Interviewer: A phenylalanine juts from a strand at this site on the target, the molybdopterin synthase sulfur carrier subunit from Planctomycetota. Its sequence is: MPSTLLFFARARDLAGTDRARLEGPPPATVGELRRVLLDRYPALAPIAPHLLIAVNQAYAQDPDSIPDGAEIAVFPPVSGG

The starting design, a helical minibinder of 81 residues, is: MEEEEEEEEERIIIRELLHEALEEIKELLEEAEEDEELAEELEELERKVENALAGHEEVTMRDVIRYFKIYDELREAAEEQ

How does it meet that ring, Phe8?

Designer: The binder's third helix lies across the target's Phe8, Phe75 and Gln57, while its first helix covers Leu52, Tyr59 and Val78. All structures and binding outcomes here are predictions, with no experiment behind them. Each design is compared with the baseline, the best one so far.

Interviewer: What happens with E24G in the first helix, plus F68W and D72L in the third?

Designer: Computed binding goes down. Trp68 keeps the target's Phe8 and Phe75 and adds Ala9, while Leu72 keeps Phe8 and adds Asp18. Position 24 has no steady contact either way. Glycine may loosen the helix, or leucine may suit an acidic neighbor poorly, but the edits cannot be separated.

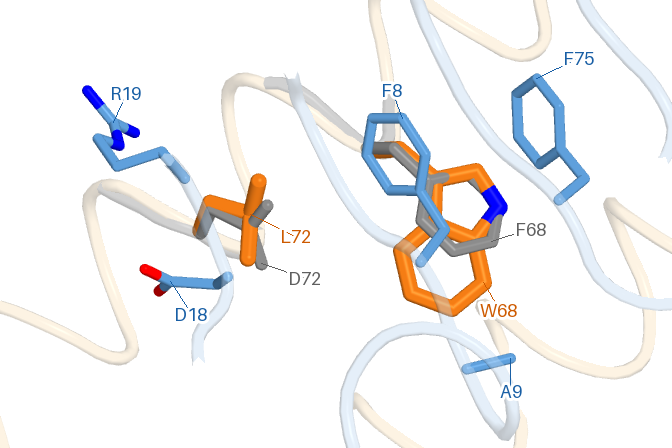
D72L and F68W near Phe8, Asp18 and Phe75, with the old binder overlaid on the new pose, old side chains gray, new ones orange and target residues blue. Each close-up shows one of several predicted models, with close polar atoms joined by dashes; some don't hold up in repeat predictions, and the text doesn't count them.

Interviewer: And M61P, in the third helix?

Designer: The design is far less likely to bind, by the model, which finds no reliable placement for it. Met61 rests against the target's Ala54, Gln57, Ala58 and Tyr59. Proline probably cannot fill that space, and it may also disturb the helix.

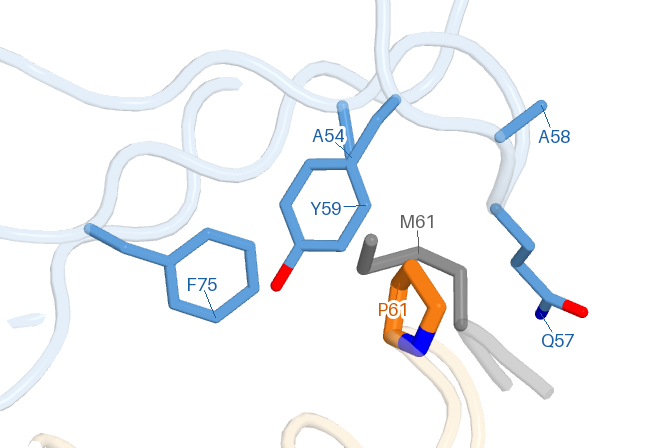
M61P beside the target's Ala54, Gln57, Ala58 and Tyr59.

Interviewer: What about E9D, L17I and E23F, all in the first helix?

Designer: Predicted affinity falls. The shorter Asp9 loses glutamate's packing on the target's Tyr59 and its hydrogen bond to Gln61. Ile17 keeps Leu52 but gives up Phe75 and Val78, and position 23 stays off the interface. Either loss of reach could contribute.

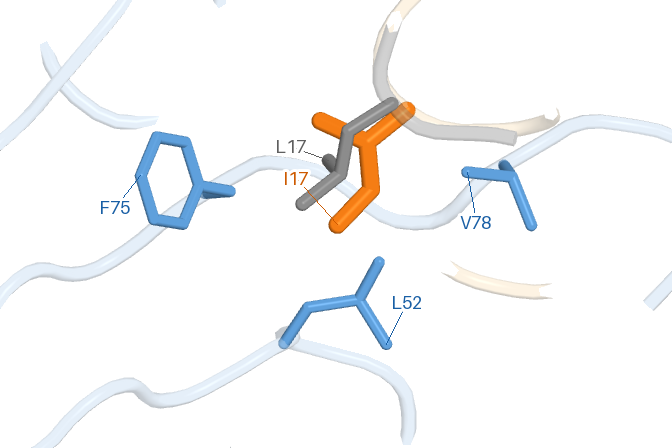
L17I with the target's Leu52, Phe75 and Val78.

Interviewer: How does D72N do by itself?

Designer: Predicted affinity rises sharply, and this becomes the baseline. Asp72 only packs against the target's Phe8. Asn72 keeps that, touches Asp18 and hydrogen-bonds to the backbone of Phe7. The amide can donate a hydrogen bond where a carboxylate cannot, and it removes a negative charge near Asp18, which plausibly explains the gain.

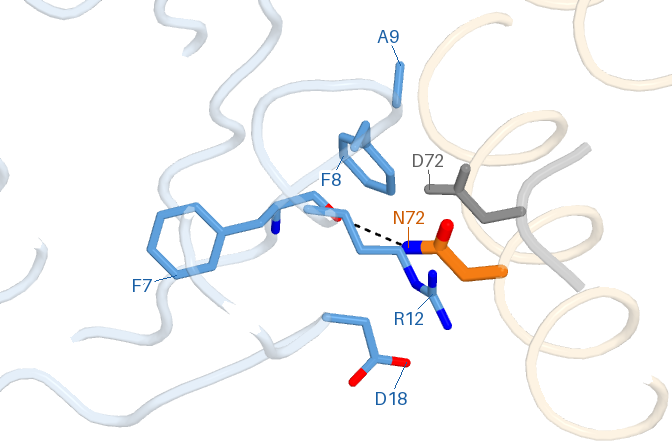
D72N among the target's Phe7, Phe8 and Asp18.

Interviewer: With Asn72 in place, what does I65V do in the same helix?

Designer: Computed binding is about level, so the baseline stays. Valine is one carbon smaller but reaches the same target residues, Gln57, Ala73 and Phe75. Elsewhere, contacts with the target's Tyr59 and Gln61 drop away and others form, with no clear net effect.

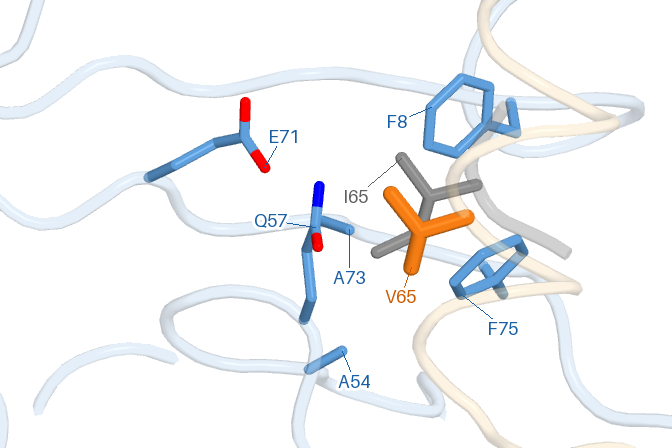
I65V facing the target's Gln57, Ala73 and Phe75.

Interviewer: And R62K, a turn away?

Designer: Predicted affinity hardly moves. Lys62 still lies against the target's Gln57 but lacks arginine's hydrogen bond to it, which suggests that bond is dispensable. The baseline keeps arginine.

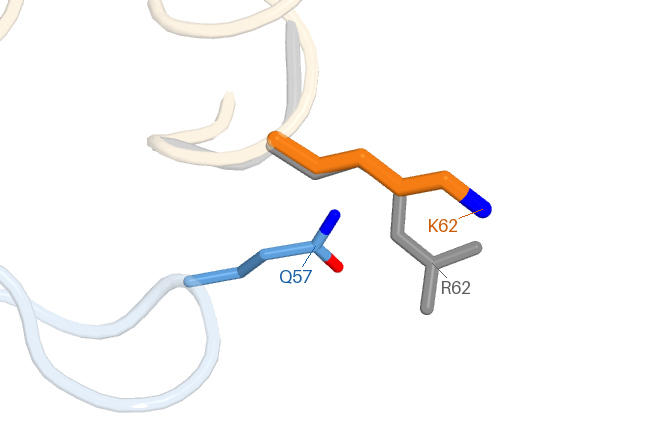
R62K next to the target's Gln57.

Interviewer: Next come I13Y and E16N in the first helix, with E79W in the third.

Designer: That design is less likely to bind, by the model. Tyr13 covers the target's Leu52 and Tyr59, as isoleucine does. Asn16 keeps Val78 and adds Gly80 and a hydrogen bond to the Ser79 backbone. Trp79 loses glutamate's salt bridge to the target's Arg12, though the binder's Glu24 forms one, and the binder's Glu10 loses its bond to the Tyr59 backbone. No single cause stands out.

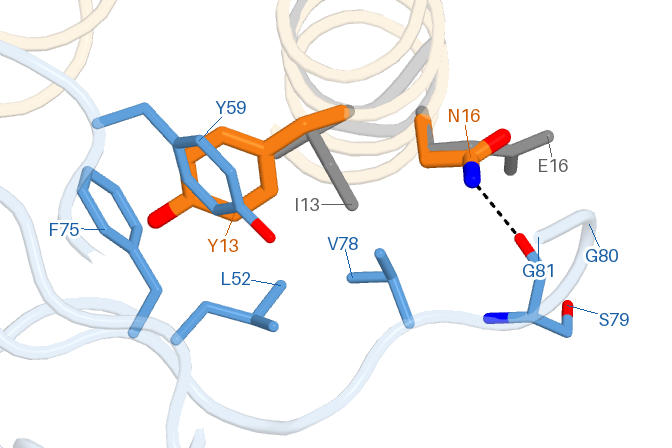
I13Y and E16N near the target's Leu52, Tyr59, Val78 and Ser79.

Interviewer: What of I13M, M61Q and R75D?

Designer: Computed binding drops steeply. Met13 retains isoleucine's partners. The binder's Gln61 hydrogen-bonds to the backbone of the target's Tyr59 but leaves Ala54, Gln57 and Ala58, and Asp75, in the third helix, only grazes the target's Arg12, against which arginine packs. The binder's Glu9 and Glu10 lose contacts too. A polar group may be a poor substitute for methionine's nonpolar reach, though that edit is not isolated.

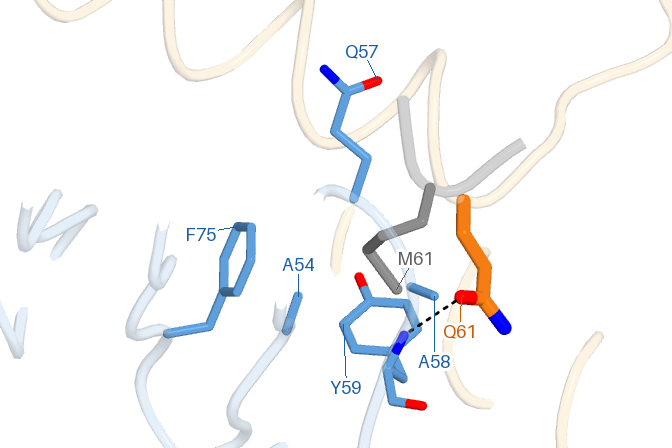
M61Q with the target's Ala54, Gln57, Ala58 and Tyr59.

Interviewer: Take F68Y alone.

Designer: The design is about as likely to bind, by the model, and the baseline stands. Tyr68 keeps the packing on the target's Phe8 and Phe75 and also touches Ala9. There appears to be room for the hydroxyl, but no reward for it.

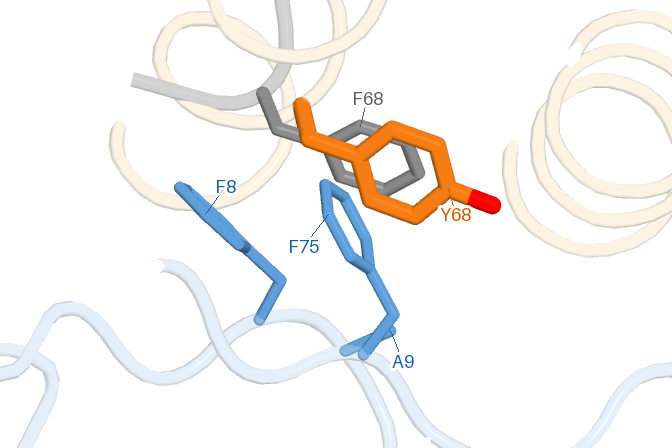
F68Y against the target's Phe8, Ala9 and Phe75.

Interviewer: And I13F, L17H and K69Y together?

Designer: Predicted affinity falls a long way, and the complex has no dependable pose, so the new contacts are unknown. In the baseline, Ile13 covers the target's Leu52 and Tyr59, Leu17 meets Phe75, and Lys69 in the third helix lies on Phe8 and pairs with Glu71. Any of the new rings might fit badly.

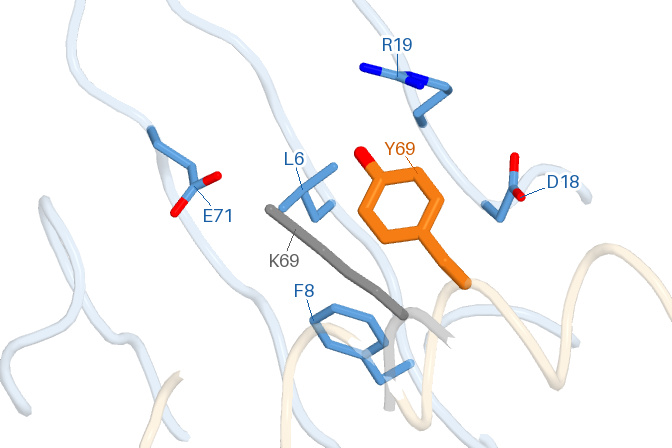
K69Y, overlaid on the earlier design's pose, near the target's Phe8 and Glu71.

Interviewer: What comes of F68V, N72A and R75D?

Designer: By the model, this design is much less likely to bind. Val68 still touches the target's Phe8 and Phe75, though with a smaller side chain. Ala72 loses all of asparagine's contacts, including the Phe7 backbone bond, and Asp75 again scarcely reaches Arg12. Losing asparagine is a natural suspect given its earlier gain, but the other edits may share the cost.

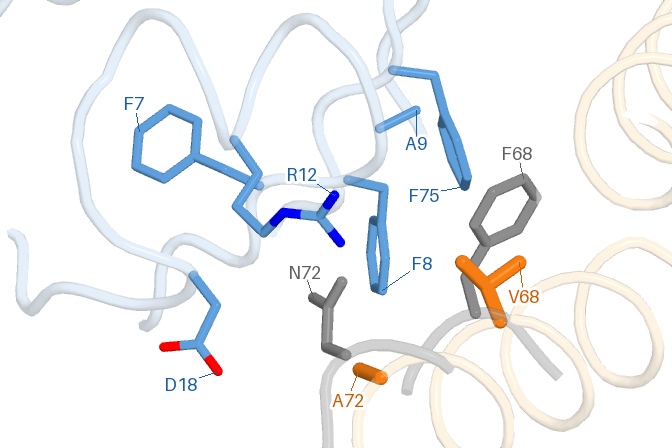
F68V and N72A near the target's Phe7, Phe8, Asp18 and Phe75.

Interviewer: What about E79Y, near the binder's C-terminus?

Designer: Computed binding holds steady, and the baseline is unchanged. Tyr79 makes no lasting contact, so glutamate's salt bridge to the target's Arg12 disappears. The binder's Glu24 pairs with that arginine instead, which may compensate.

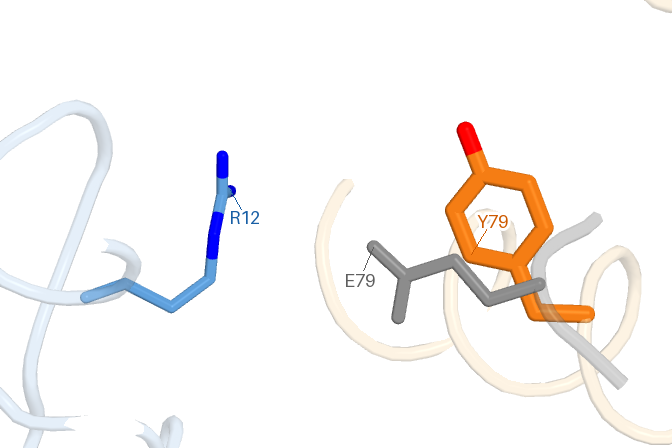
E79Y and the target's Arg12.

Interviewer: And E76L, a turn back along that helix?

Designer: Predicted affinity stays much the same, so the edit is not kept. Glu76 has no steady partner, and leucine merely brushes the target's Arg12, probably burying too little surface to matter.

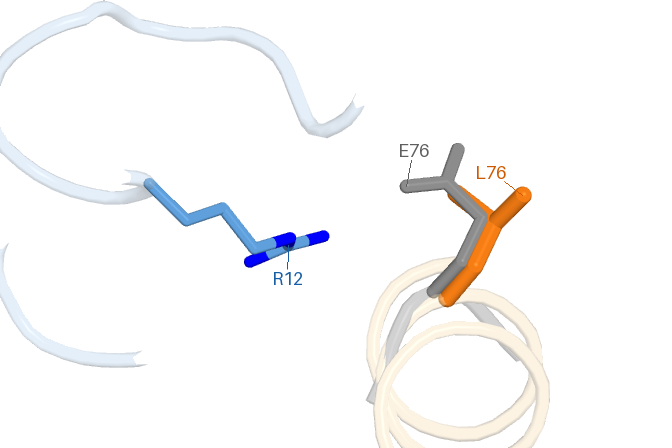
E76L and the target's Arg12.

Interviewer: Back in the first helix, how do L17F, E20H and E24P fare?

Designer: Computed binding goes down heavily. Phe17 trades the target's Phe75 for Val78, His20 shifts from the fringe of Ala9 to Val78 and Ser79, and Pro24 loses glutamate's contact with Ala9. The binder's Met61 also slips off Ala54. A proline within the helix and a bulkier residue at 17 could each upset the fit.

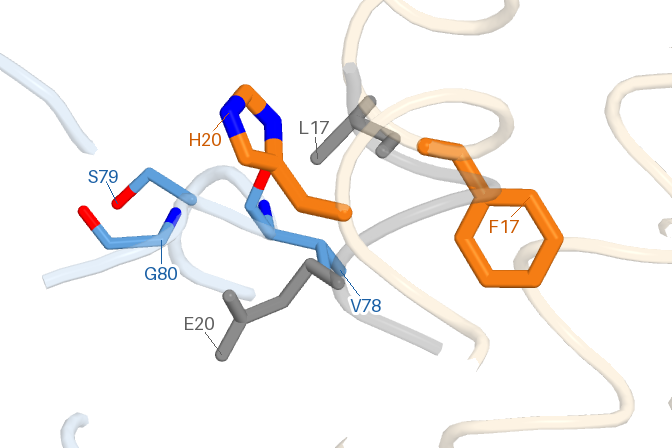
L17F and E20H near the target's Val78 and Ser79, with the old binder overlaid on the new pose.

Interviewer: What does E16I do alone?

Designer: Predicted affinity falls. Both glutamate and isoleucine pack on the target's Val78, so the contacts do not explain the drop. Simply making this position hydrophobic does not pay.

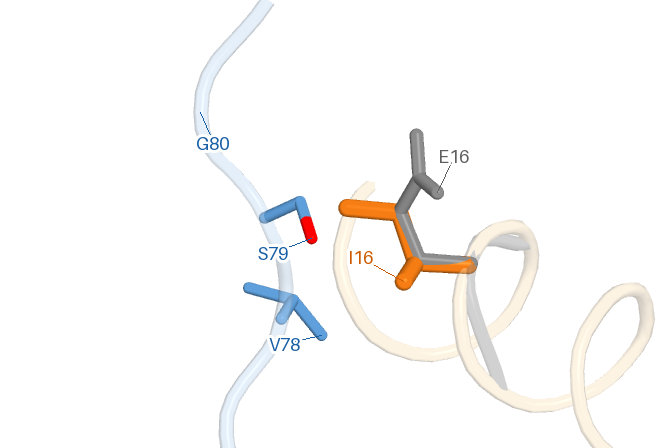
E16I beside the target's Val78, Ser79 and Gly80.

Interviewer: And K69Y without other edits?

Designer: It is far less likely to bind, by the model. Lysine lays its carbon chain along the target's Phe8 and offers its charge to Glu71. Tyrosine loses the salt bridge and only skims Phe8 and Arg19. Lysine thus seems to do two jobs, and this edit could account for much of the drop in the earlier design containing it.

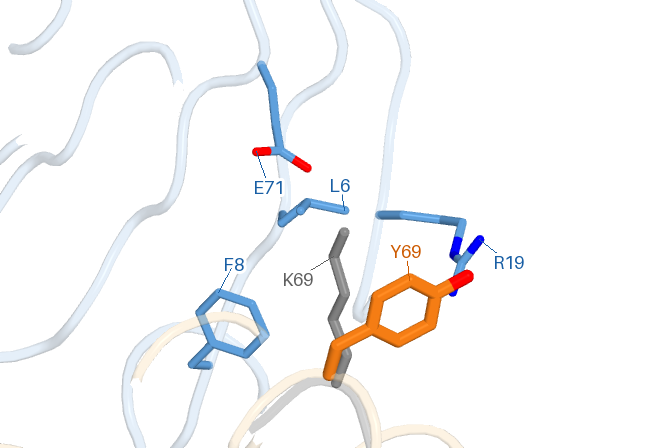
K69Y among the target's Phe8, Arg19 and Glu71.

Interviewer: What happens with E16G, R75L and E76R?

Designer: Computed binding goes up, and all three edits join the baseline. Gly16 makes only faint contact with the target's Val78 and Ser79. Leu75 still packs on the target's Arg12, without setting one positive charge against another. Arg76, replacing an unpartnered glutamate, forms a salt bridge with the target's Asp18, despite being near Arg19, and the binder's Glu24 pairs with Arg12. Better charge matching is a plausible reason, though no edit earns the credit alone.

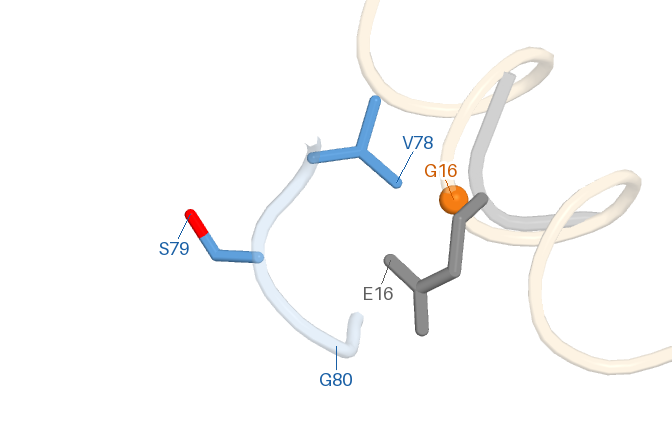
E16G beside the target's Val78, Ser79 and Gly80.

Interviewer: From that baseline, what about R15H, H19K and L22R in the first helix?

Designer: Predicted affinity is essentially unchanged, so they are not kept. Positions 15 and 22 have no steady target contact before or after, and Lys19, like histidine, just grazes the target's terminal Gly81. The binder's Met61 and Val64 lose contact with Phe75, at no evident cost.

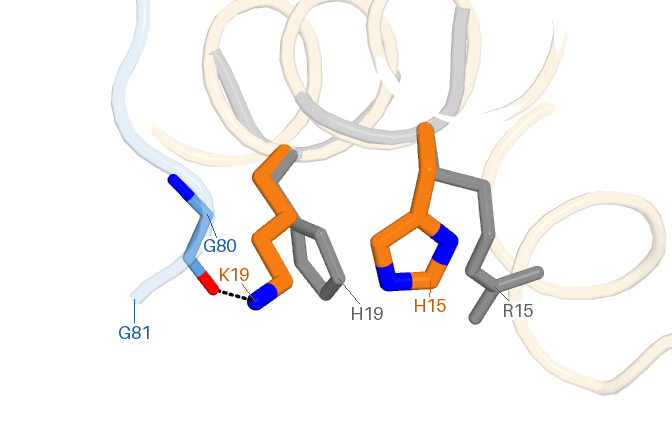
R15H and H19K with the target's Gly80 and Gly81.

Interviewer: Which design is best overall?

Designer: The one carrying D72N, E16G, R75L and E76R. Its modelled interface is confident, and it is far more likely to bind than the start, by the model. Its sequence is: MEEEEEEEEERIIIRGLLHEALEEIKELLEEAEEDEELAEELEELERKVENALAGHEEVTMRDVIRYFKIYNELLRAAEEQ

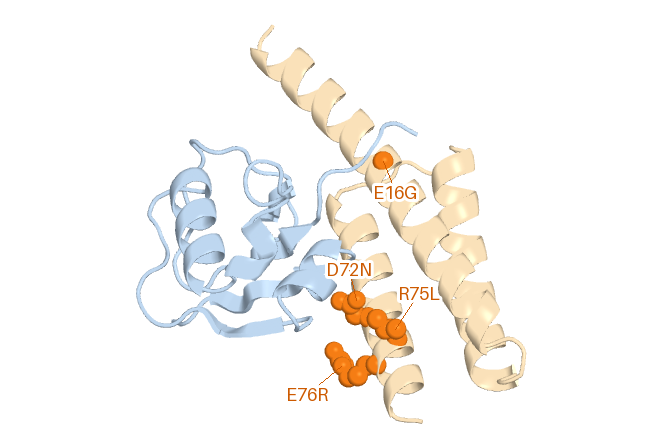
The whole final complex, with the target pale blue, the binder pale orange and side chains that differ from the start as orange spheres.

Interviewer: So what does this target want from a binder?

Designer: The predictions favor nonpolar cover with well-placed polar groups around it. The binder's Ile13, Leu17, Met61, Val64, Ile65 and Phe68 cover the target's Leu52, Tyr59, Phe75 and Phe8, with valine tolerated at 65 and tyrosine at 68. The clearest single-edit preferences are methionine over proline at 61, a neutral amide at 72 that reaches the Phe7 backbone, and lysine at 69 to span Phe8 and Glu71. Leu75 by the target's Arg12 and Arg76 by its Asp18 are favored as a set with Gly16.

The predictions argue against tyrosine at 69 and isoleucine at 16. Replacing Ile13 or Leu17, putting proline at 24 or putting aspartate at 75 also warrants caution, though those edits appear only in combinations. The substitutions at the binder's positions 15, 19, 22 and 62, and tyrosine at 79, make little difference to computed binding.